A tryptophan set in a helix is the most distinctive residue on the surface of human lysosomal thioesterase PPT2 considered here, a patch that also takes in strands and proline-containing loops.

The target sequence is: SYKPVIVVHGLFDSSYSFRHLLEYINETHPGTVVTVLDLFDGRESLRPLWEQVQGFREAVVPIMAKAPQGVHLICYSQGGLVCRALLSVMDDHNVDSFISLSSPQMGQYGDTDYLKWLFPTSMRSNLYRICYSPWGQEFSICNYWHDPHHDDLYLNASSFLALINGERDHPNATVWRKNFLRVGHLVLIGGPDDGVITPWQSSFFGFYDANETVLEMEEQLVYLRDSFGLKTLLARGAIVRCPMAGISHTAWHSNRTLYETCIEPWLS

The binder is an antibody Fv, which starts as: VH: QVQLVQSGAEVKKPGSSVKVSCKASGGTFSNYAISWVRQAPGQGLEYLGYIIPIYGTPNYNEKFKGRVTITADKSTSTAYMELSSLRSEDTAVYYCARGSKYFDWTPYYMDVWGQGTMVTVSS VL: DVVMTQSPLSLPVTLGQPASISCRSSQSLVHSDGNTYLYWFQQRPGQSPRRLIYKVSNRDSGVPDRFSGSGSGTDFTLKISRVEAEDVGVYYCMQGTYWPPTFGQGTKLEIK

The predicted pose of the binder on its target:
């Protein structure tokens, strides 16, 4: 039988969005127990990411306890950051495949409709003034805002991303790295036509330097220092990179070719 | 390696103000919480407030209710605490303390302390 | 504000003997992130305070292993397994879970 699958949604999202993904899993892996966590739906997805991590942690514990052979995580967009933090804070997780579905793993530096809805006069060049304030950090979106032109503010103000990336010293960093390294596979999915994640390479732990040139994962300081385990995972052969063109941000969980190519092989 | 050096002792009259400085050396300044704590002679420790210089906005203990002002000058790596409307019970040693590089939900780690500044309020 | 109550307030101890200082909070110090922000400071005569223990039980670098912290929720303890002459001073607990941070009254440790 197949390991249970836990699905974690993104910003302004809910469990309904994954109905096609559920159908694909049922067709290729019949009998798989799939739980789409129905927490922090819609506007509640704007709550601070550490609050969301705590809530999702409480929800996954009984599911993992019932599956001693392990579970898989499929985590979409903002949900991929929730899941990565979850794997760091849980010393008893039994996740085999962590499937990161177009998640801004190294952060976001792009204008979006919901940012304009929240902050109508802001542009990516000035959003750091809001996001790198204590008030701004009360919004999940700002917890992973990463302005490459104000890196000192990011490093000091980020209450979430800079911490889980090990970009700022943290007494739990060694334990978080140890916990994260217990994952069997890290499956990174994303593509150039996403349209929301900026740069799209953030889904593969790539990001802008100060000149907005994208540096790939292996050029990032967090990789080179192995701050939370990326270098170790890559050396183990545990990182799978699955880029796919032609898929917009809202289509990752409803594209059959994407599922068959990038997700299905990792749902043992 | 990080050192905090405070300004010298002061004698003040009731009703006046005092401004104590705290200069940091041996590391980056702007991204550490600078806390202010006082100790009346023979008494315990009392927290006044903090600033994280990169934010620029301090947070104050309500007990001091508009009498305390905490600021920072990033160009000189110096934090300041000003206490106004001084009373005799404000006679104390005033300490600055630096929070850890570590950022958790609370910036009160205070792992490096200044030498203290005696402020005497006498009529 | 969270009230921190230390006992005893005065602790005469014979050199080489253990010492134990109690600290109790008026409410649980468990933060929403799961951590407990309880600290212990030592102030030797004429000196600035020095942090000994952070987050209940973690010794700072350079703190001798004869110092240990323990506890949970509202009740915390600092222990010195064998008191040495250099341990003379005042010990404070502090909570950092709730704004503002608050200290206990202090425990004066003296050699008998």
């Amino acid at each position: 039988s197949y390991k249970p699958v836990i699905v974690v949604h993104g910003l302004f999202d809910s469990s309904y969005s994954f109905r096609h993904l559920l159908e694909y899993i049922n067709e290729t892996h019949p009998g798989t127990v799939v739980t789409v966590l129905d927490l922090f739906d819609g506007r509640e997805s704007l709550r601070p990411l550490w609050e969301q991590v705590q809530g999702f942690r409480e929800a996954v514990v009984p599911i993992m306890a019932k599956a001693p052979q392990g579970v898989h995580l499929i985590c979409y967009s903002q949900g991929g950051l929730v899941c990565r933090a979850l794997l760091s804070v849980m010393d008893d997780h039994n996740v085999d495949s962590f499937i990161s579905l177009s998640s801004p793993q190294m952060g976001q530096y792009g204008d979006t409709d919901y940012l304009k809805w929240l902050f109508p006069t802001s542009m990516r060049s000035n959003l750091y003034r809001i996001c790198y304030s204590p008030w701004g950090q009360e919004f999940s979106i700002c917890n992973y805002w990463h302005d490459p032109h104000h890196d000192d503010l990011y490093l000091n103000a980020s209450s979430f991303l800079a911490l889980i990336n090990g970009e700022r010293d943290h007494p739990n960093a060694t334990v978080w790295r140890k916990n994260f390294l217990r994952v069997g596979h890290l499956v990174l999915i994303g593509g150039p036509d996403d349209g929301v994640i900026t740069p799209w390479q953030s889904s593969f732990f790539g990001f802008y330097d100060a000149n907005e040139t994208v540096l790939e994962m292996e050029e990032q300081l967090v990789y080179l220092r192995d701050s939370f385990g990326l270098k170790t995972l890559l050396a183990r052969g545990a990182i799978v990179r699955c880029p796919m063109a032609g898929i917009s941000h809202t289509a990752w969980h409803s594209n059959r070719t994407l599922y068959e190519t990038c997700i299905e092989p990792w749902l043992s | 390696q990080v050192q905090l050096v405070q300004s010298g002792a002061e004698v003040k009259k009731p009703g006046s103000s005092v401004k104590v400085s705290c200069k940091a050396s041996g590391g980056t300044f702007s991204n550490y919480a600078i806390s202010w704590v006082r100790q009346a002679p023979g008494q315990g420790l009392e927290y006044l407030g903090y600033i994280i210089p990169i934010y620029g906005t301090p947070n104050y203990n309500e007990k001091f209710k508009g009498r305390v002002t905490i600021t920072a000058d990033k160009s000189t790596s110096t934090a300041y605490m000003e206490l106004s409307s001084l009373r005799s019970e404000d006679t104390a040693v005033y300490y600055c303390a630096r929070g850890s590089k570590y950022f958790d939900w609370t910036p009160y780690y205070m792992d490096v302390w200044g030498q203290g500044t005696m402020v005497t309020v006498s009529s | 504000d969270v009230v921190m109550t230390q006992s005893p307030l005065s602790l005469p101890v014979t050199l080489g003997q253990p010492a134990s200082i109690s600290c109790r909070s008026s409410q649980s110090l468990v933060h929403s992130d799961g951590n407990t922000y309880l600290y212990w400071f030592q102030q030797r005569p004429g000196q600035s305070p020095r942090r000994l223990i952070y987050k209940v039980s973690n010794r700072d670098s350079g703190v001798p292993d004869r110092f240990s912290g323990s506890g949970s929720g509202t009740d915390f303890t600092l222990k010195i397994s064998r008191v040495e002459a250099e341990d003379v001073g005042v010990y404070y607990c502090m909570q950092g879970t709730y704004w503002p941070p608050t200290f206990g009254q202090g425990t004066k440790l003296e050699i008998k």

Binder residues are marked HC (heavy chain) or LC (light chain), and unmarked residues belong to the target. Numbering runs sequentially along each chain and follows no antibody scheme. All structures and binding effects described here are computed, and none is measured. Each trial makes one or more swaps in the incumbent, the best design so far, beginning with an Fv that has no reliable pose on PPT2.

Taken together, HC P58A and LC S32E appear binding-neutral in the prediction. Removing a proline from CDR-H2 and adding an acid to CDR-L1 leaves the Fv as poorly placed as before, with no contacts to interpret. The starting design stays.

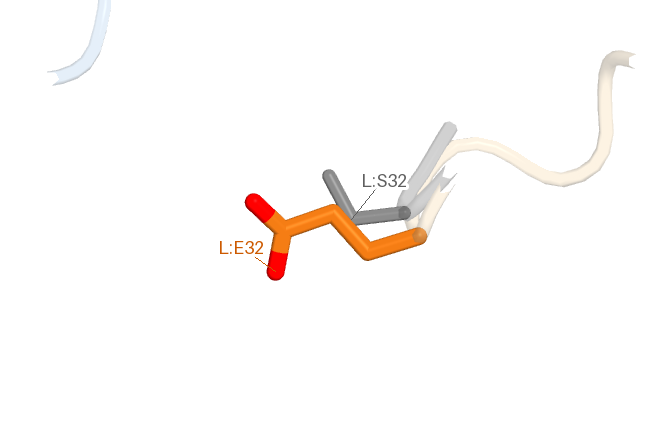
LC S32E, with the old side chain gray and the new one orange; target residues, blue in these close-ups, are too distant to be drawn here. These views use one predicted model apiece and draw its polar contacts as dashes; the discussion ignores those that don't recur across predictions.

Computed against the incumbent, HC P58A with HC F103Y is flat for binding. The added hydroxyl offers CDR-H3 another hydrogen-bonding group, but no dependable pose emerges, and neither swap is kept.

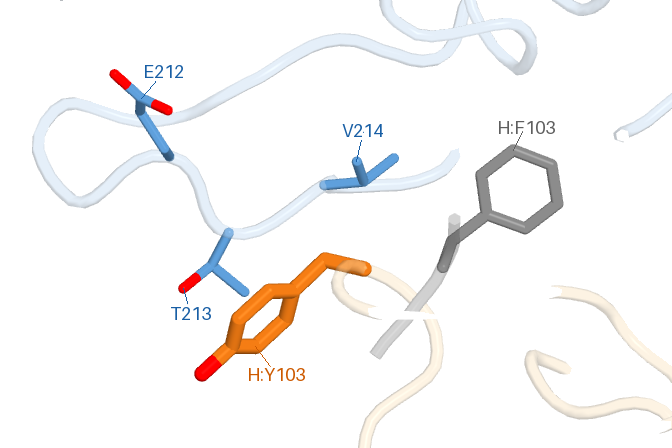
HC F103Y near target Glu212, Thr213 and Val214.

The predicted binding call for HC I54E with HC W105S is a gain. The Fv now takes a defined pose, in which the backbone of HC Ser105 in CDR-H3 hydrogen-bonds to Trp200, the helical tryptophan. HC Glu54 in CDR-H2 has no stable partner. A small serine may let the loop approach where an indole would not fit, although the trial does not separate the two swaps. Both are carried forward.

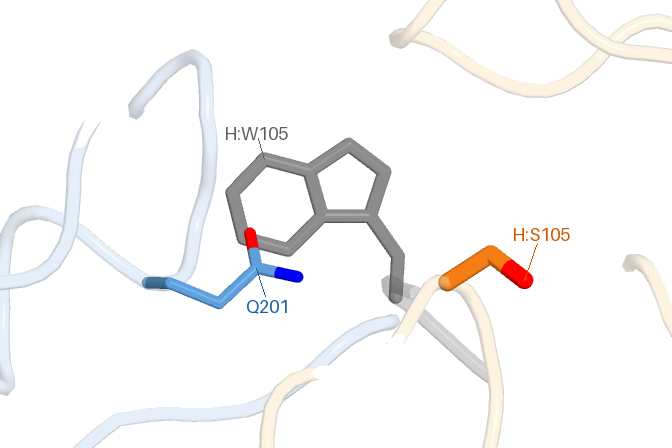
HC W105S beside target Gln201.

The next change combines HC P58A, HC Y102W and HC Y108F, and the modelled hold on the target is neither tighter nor looser. In the incumbent, HC Tyr102 only grazes Phe204 and Pro243, HC Tyr108 brushes Pro192, Asp193 and Ala245, and HC Pro58 makes no lasting contact. The variant enlarges one CDR-H3 ring and strips the hydroxyl from the other, but its pose is too uncertain to read. The incumbent stands.

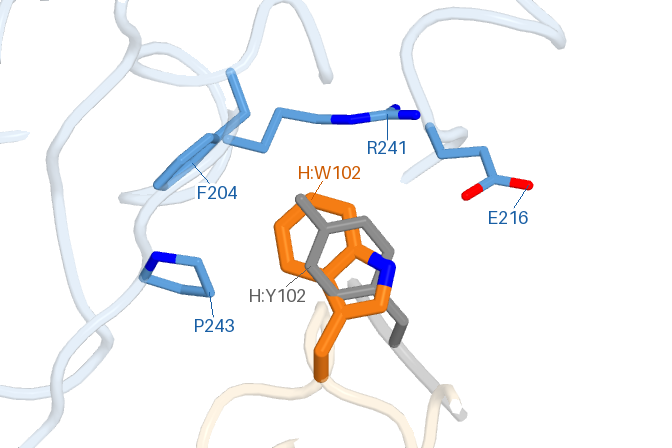
HC Y102W among target Phe204, Glu216, Arg241 and Pro243.

The variant with HC E54I and HC P58A probably binds worse, by prediction. Neither replaced residue touches the target consistently, so direct contacts do not explain why the pose becomes unreliable. HC Ser105 is still present and seems insufficient in this background. The swaps are dropped.

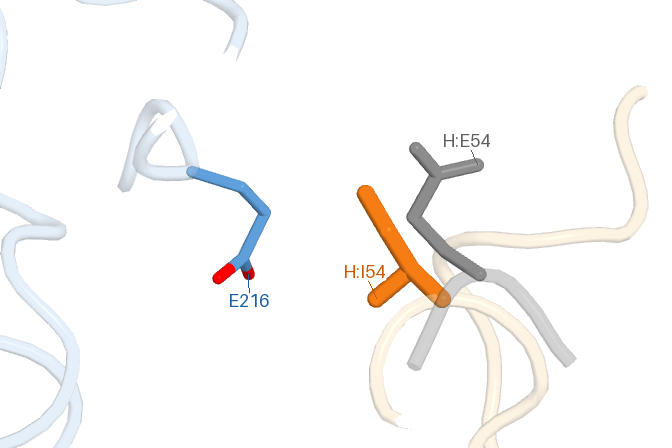
HC E54I near target Glu216.

Taken together, HC E54D, HC P58A and HC S105W appear to disfavor binding in the model. The defined pose is lost, along with the backbone hydrogen bond from HC Ser105 to Trp200. This fits the idea that a tryptophan crowds that approach, though the shorter acid or the alanine may contribute. The incumbent is retained.

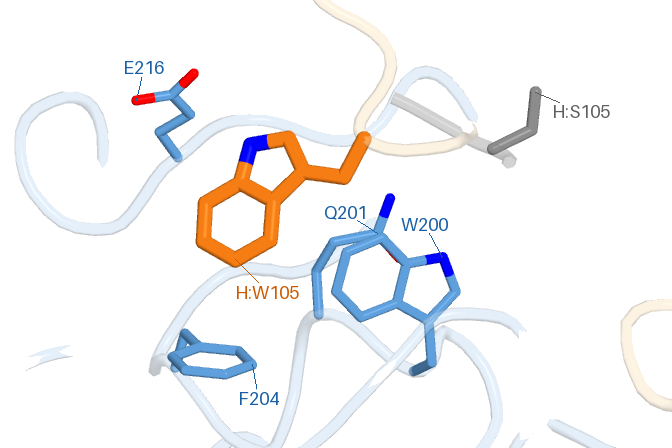
HC S105W with target Trp200, Gln201, Phe204 and Glu216.

Computed against the incumbent, HC Y102W alone is strongly positive for binding. Where the tyrosine skimmed Phe204 and Pro243, the tryptophan packs against both and against Arg241. The broader indole probably fills a surface formed by an aromatic ring, a proline ring and the long arginine side chain. The swap is kept. Its earlier failure to help suggests that HC P58A, HC Y108F or the pair masked the benefit.

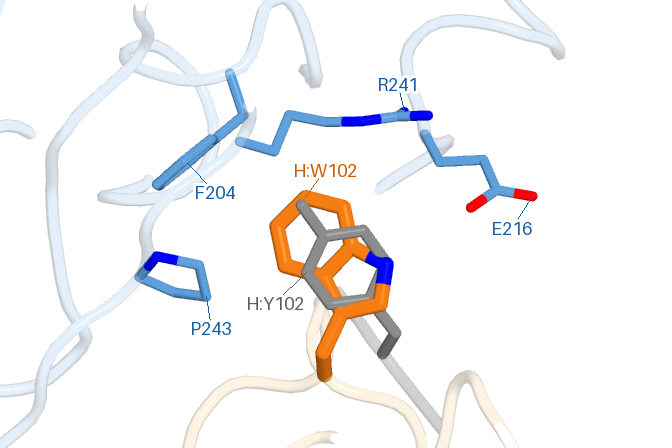
HC Y102W with target Phe204, Glu216, Arg241 and Pro243.

The predicted call for HC N59V, HC F103L, HC Y108N and LC W99E is a large loss. Each swap replaces a working residue. HC Asn59 lies against Met244 and Ala245 and hydrogen-bonds to the latter's backbone, while HC Phe103 rests on Glu216 and bonds through its own backbone to Gln201. HC Tyr108 and the backbone of LC Trp99 both hydrogen-bond to Asp193, and that tryptophan also covers Ala245 and Gly246. The variant has no credible pose and is discarded. Lost aromatic surface and a new acid near Asp193 are plausible causes, but no single swap can be blamed.

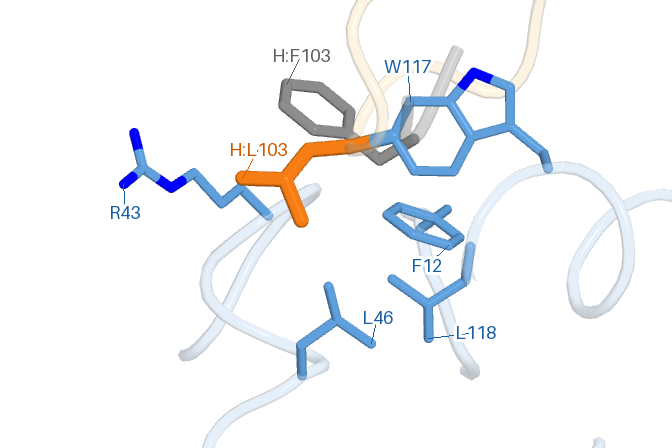
HC F103L with target Phe12, Arg43, Leu46, Trp117 and Leu118.

With HC A33Y, HC Y50R, HC P58A and LC H31R, the modelled hold on the target is far tighter. LC Arg31 keeps the histidine's hydrogen bond to the Pro192 backbone and adds a salt bridge to Asp193. HC Arg50 packs against Ala245, as the tyrosine did, and pairs with the same aspartate. From previously idle positions, HC Tyr33 lightly meets Pro192, Trp200 and Ala245, and HC Ala58 just reaches Met244 and Thr257.

Elsewhere, HC Thr57 settles onto Pro243 and Met244, while the hydrogen bonds from HC Tyr55 to Arg241 and from LC Trp99 to Asp193 disappear. Charge pairing with Asp193 is an attractive explanation, though the credit belongs to the set. All four swaps enter the incumbent.

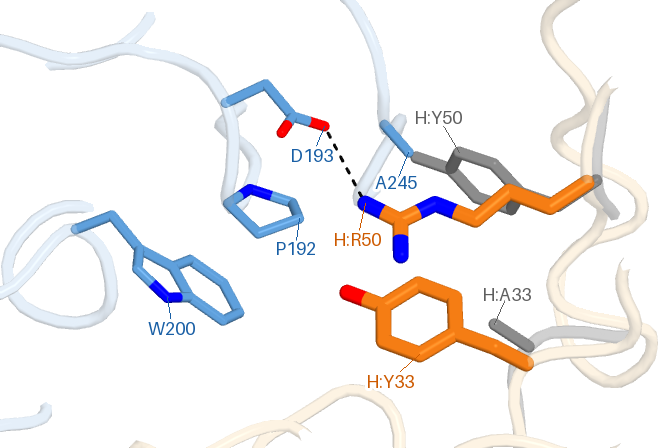
HC Y50R and HC A33Y with target Pro192, Asp193, Trp200 and Ala245.

The LC R31Y variant is predicted to bind far worse. Tyrosine preserves the hydrogen bond to the Pro192 backbone and adds both packing and a backbone bond at Gly195, but it cannot form the salt bridge to Asp193. HC Phe103 also slips off Gln201 and Val214. Since the new neutral contacts do not compensate, the positive charge probably matters here. The arginine stays.

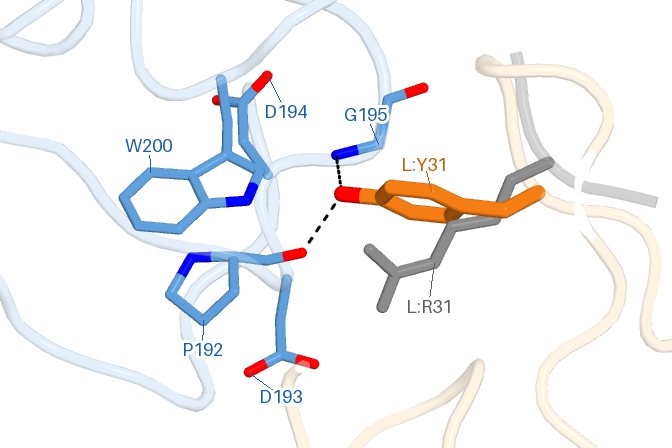
LC R31Y with target Pro192, Asp193, Asp194, Gly195 and Trp200.

Taken on its own, HC T106E appears to favor predicted binding slightly. Neither threonine nor glutamate at this CDR-H3 position has a persistent partner on the target, so the contacts leave the small gain unexplained. The glutamate is carried forward.

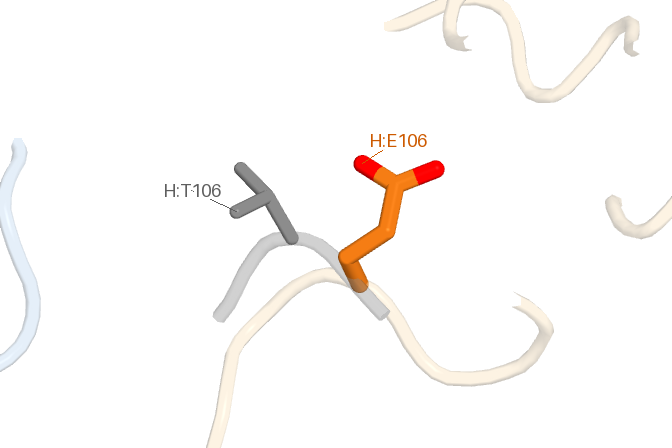
HC T106E, with no target residue near enough to be drawn.

Computed against the incumbent, the combination of HC R50Y, HC E106T and LC N35D is flat for binding. In this incumbent, HC Arg50 packs against Ala245 but no longer shows its salt bridge. Tyrosine keeps the packing and adds a hydrogen bond to the Ala245 backbone, while the other two positions have no regular contact before or after. Charge may therefore be dispensable at HC position 50, unless opposing effects cancel. None of the swaps is adopted.

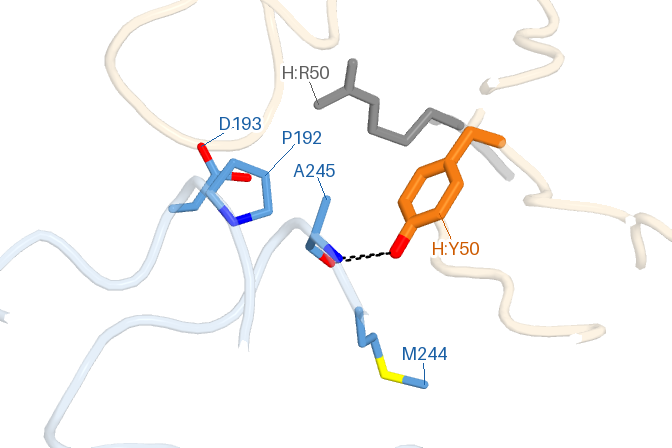
HC R50Y with target Pro192, Asp193, Met244 and Ala245.

The predicted call for HC R50I with LC D33T is a slight gain. Isoleucine takes over the packing on Ala245, a natural match for a methyl side chain. LC Thr33 gives up the aspartate's backbone hydrogen bond to Arg124 and makes only glancing contact with Arg124, Thr198 and Tyr208. Nearby, HC Ser105 gains a hydrogen bond to Trp200, and HC Tyr108 replaces LC Trp99 in packing against Asp193. Either swap could underlie the benefit, and both are kept.

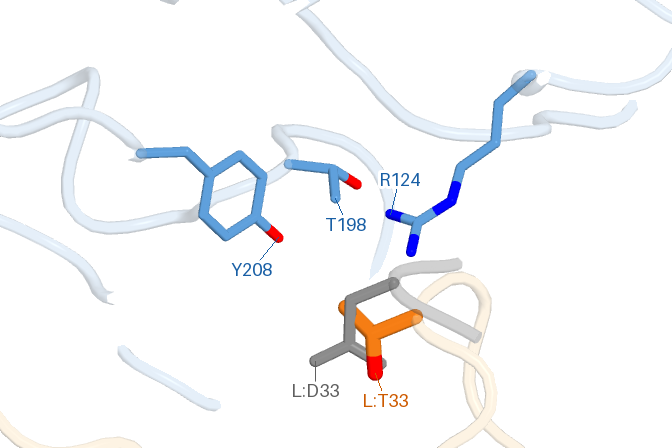
LC D33T with target Arg124, Thr198 and Tyr208.

When the change is HC N31T with LC S32Y, the modelled hold is about the same. HC position 31 remains uninvolved. LC Ser32 hydrogen-bonds to Thr198, whereas the tyrosine lies along Gly195, Val196 and Thr198 and bonds to the Ile197 backbone. HC Ser105 meanwhile loses its hydrogen bond to Gln201. The added surface may merely offset the lost bonds, and the incumbent is unchanged.

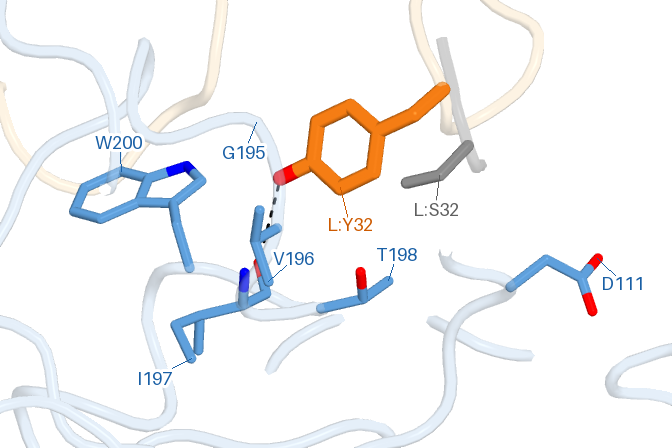
LC S32Y with target Gly195, Val196, Ile197 and Thr198.

The variant carrying HC F103W and HC P107I is expected to bind worse. HC Phe103 packs across Gln201, Val214, Leu215 and Glu216. The tryptophan keeps the backbone bond to Gln201 and adds a hydrogen bond to Glu216, but its packing shrinks to that glutamate. HC Ile107 loses the proline's contact with Pro192, and HC Ser105 loses its hydrogen bonds to Trp200 and Gln201. A bulkier ring, a less constrained backbone or both may reshape CDR-H3. Neither swap is kept.

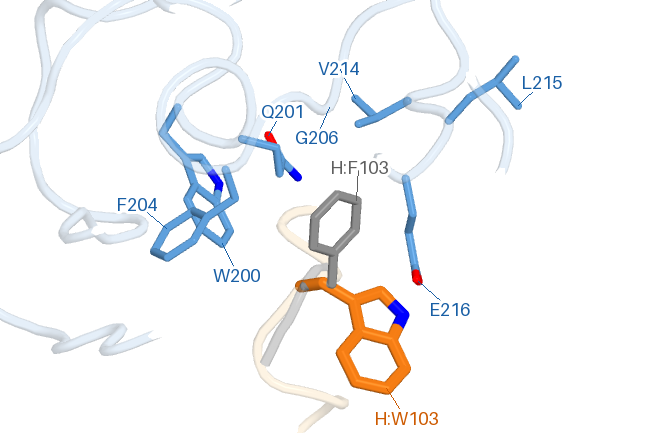
HC F103W with target Gln201, Val214, Leu215 and Glu216.

Taken on its own, HC Y108Q appears to disfavor binding in the prediction. The tyrosine both packs against Asp193 and hydrogen-bonds to it, whereas glutamine finds no lasting contact. HC Asn59 also loses its bond to the Gly246 backbone, and HC Trp102 its packing on Arg241. Glutamine can donate a hydrogen bond, but probably lacks the reach and rigidity of the ring. The tyrosine stays.

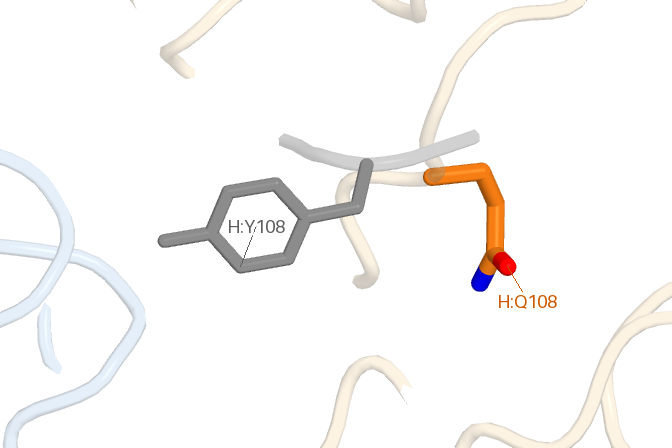
HC Y108Q, with no target residue near enough to be drawn.

The best design is thus the incumbent established by HC R50I and LC D33T. Relative to the start, it carries HC A33Y, Y50I, I54E, P58A, Y102W, W105S and T106E, together with LC H31R and D33T. It is predicted to bind far better than the starting Fv, through a confidently modelled interface.

Its sequence is: VH: QVQLVQSGAEVKKPGSSVKVSCKASGGTFSNYYISWVRQAPGQGLEYLGIIIPEYGTANYNEKFKGRVTITADKSTSTAYMELSSLRSEDTAVYYCARGSKWFDSEPYYMDVWGQGTMVTVSS VL: DVVMTQSPLSLPVTLGQPASISCRSSQSLVRSTGNTYLYWFQQRPGQSPRRLIYKVSNRDSGVPDRFSGSGSGTDFTLKISRVEAEDVGVYYCMQGTYWPPTFGQGTKLEIK

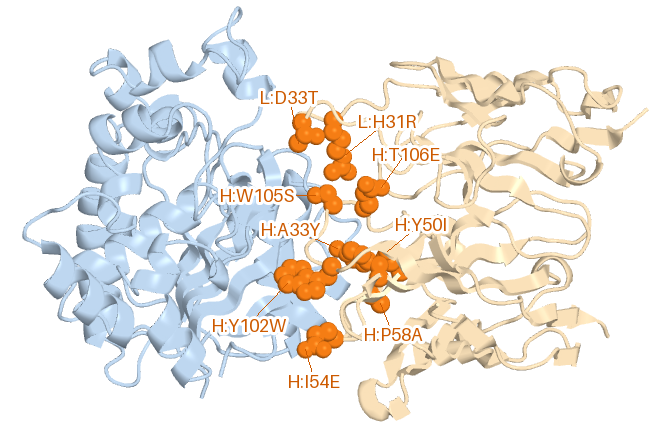
The whole final complex, with PPT2 pale blue, the Fv pale orange and the side chains that differ from the start as orange spheres.

Against this surface, the predictions favor an interface centred on CDR-H3. The clearest preference is a broad aromatic at HC 102, where tryptophan covers Trp200, Phe204, Arg241 and Pro243. Combined swaps suggest, less firmly, phenylalanine at HC 103 for the stretch from Val214 to Glu216, a small polar residue at HC 105 for Trp200 and Gln201, and proline at HC 107 against Pro192. Asp193 is best served by a positive arginine at LC 31 and a tyrosine at HC 108, each supported by a single swap.

Along the loop running from Pro243 to Gly246, the favored design supplies packing from HC Ile50, HC Ile52, HC Tyr55 and LC Trp99, with HC Thr57 and HC Asn59 bonding to the target backbone. HC 50 and LC 32 seem tolerant of quite different side chains, while the glutamates at HC 54 and HC 106 accompany gains that no contact explains. The predictions argue against removing the charge at LC 31 or the ring at HC 108 and, more tentatively, against adding bulk at HC 103, HC 105 or HC 107.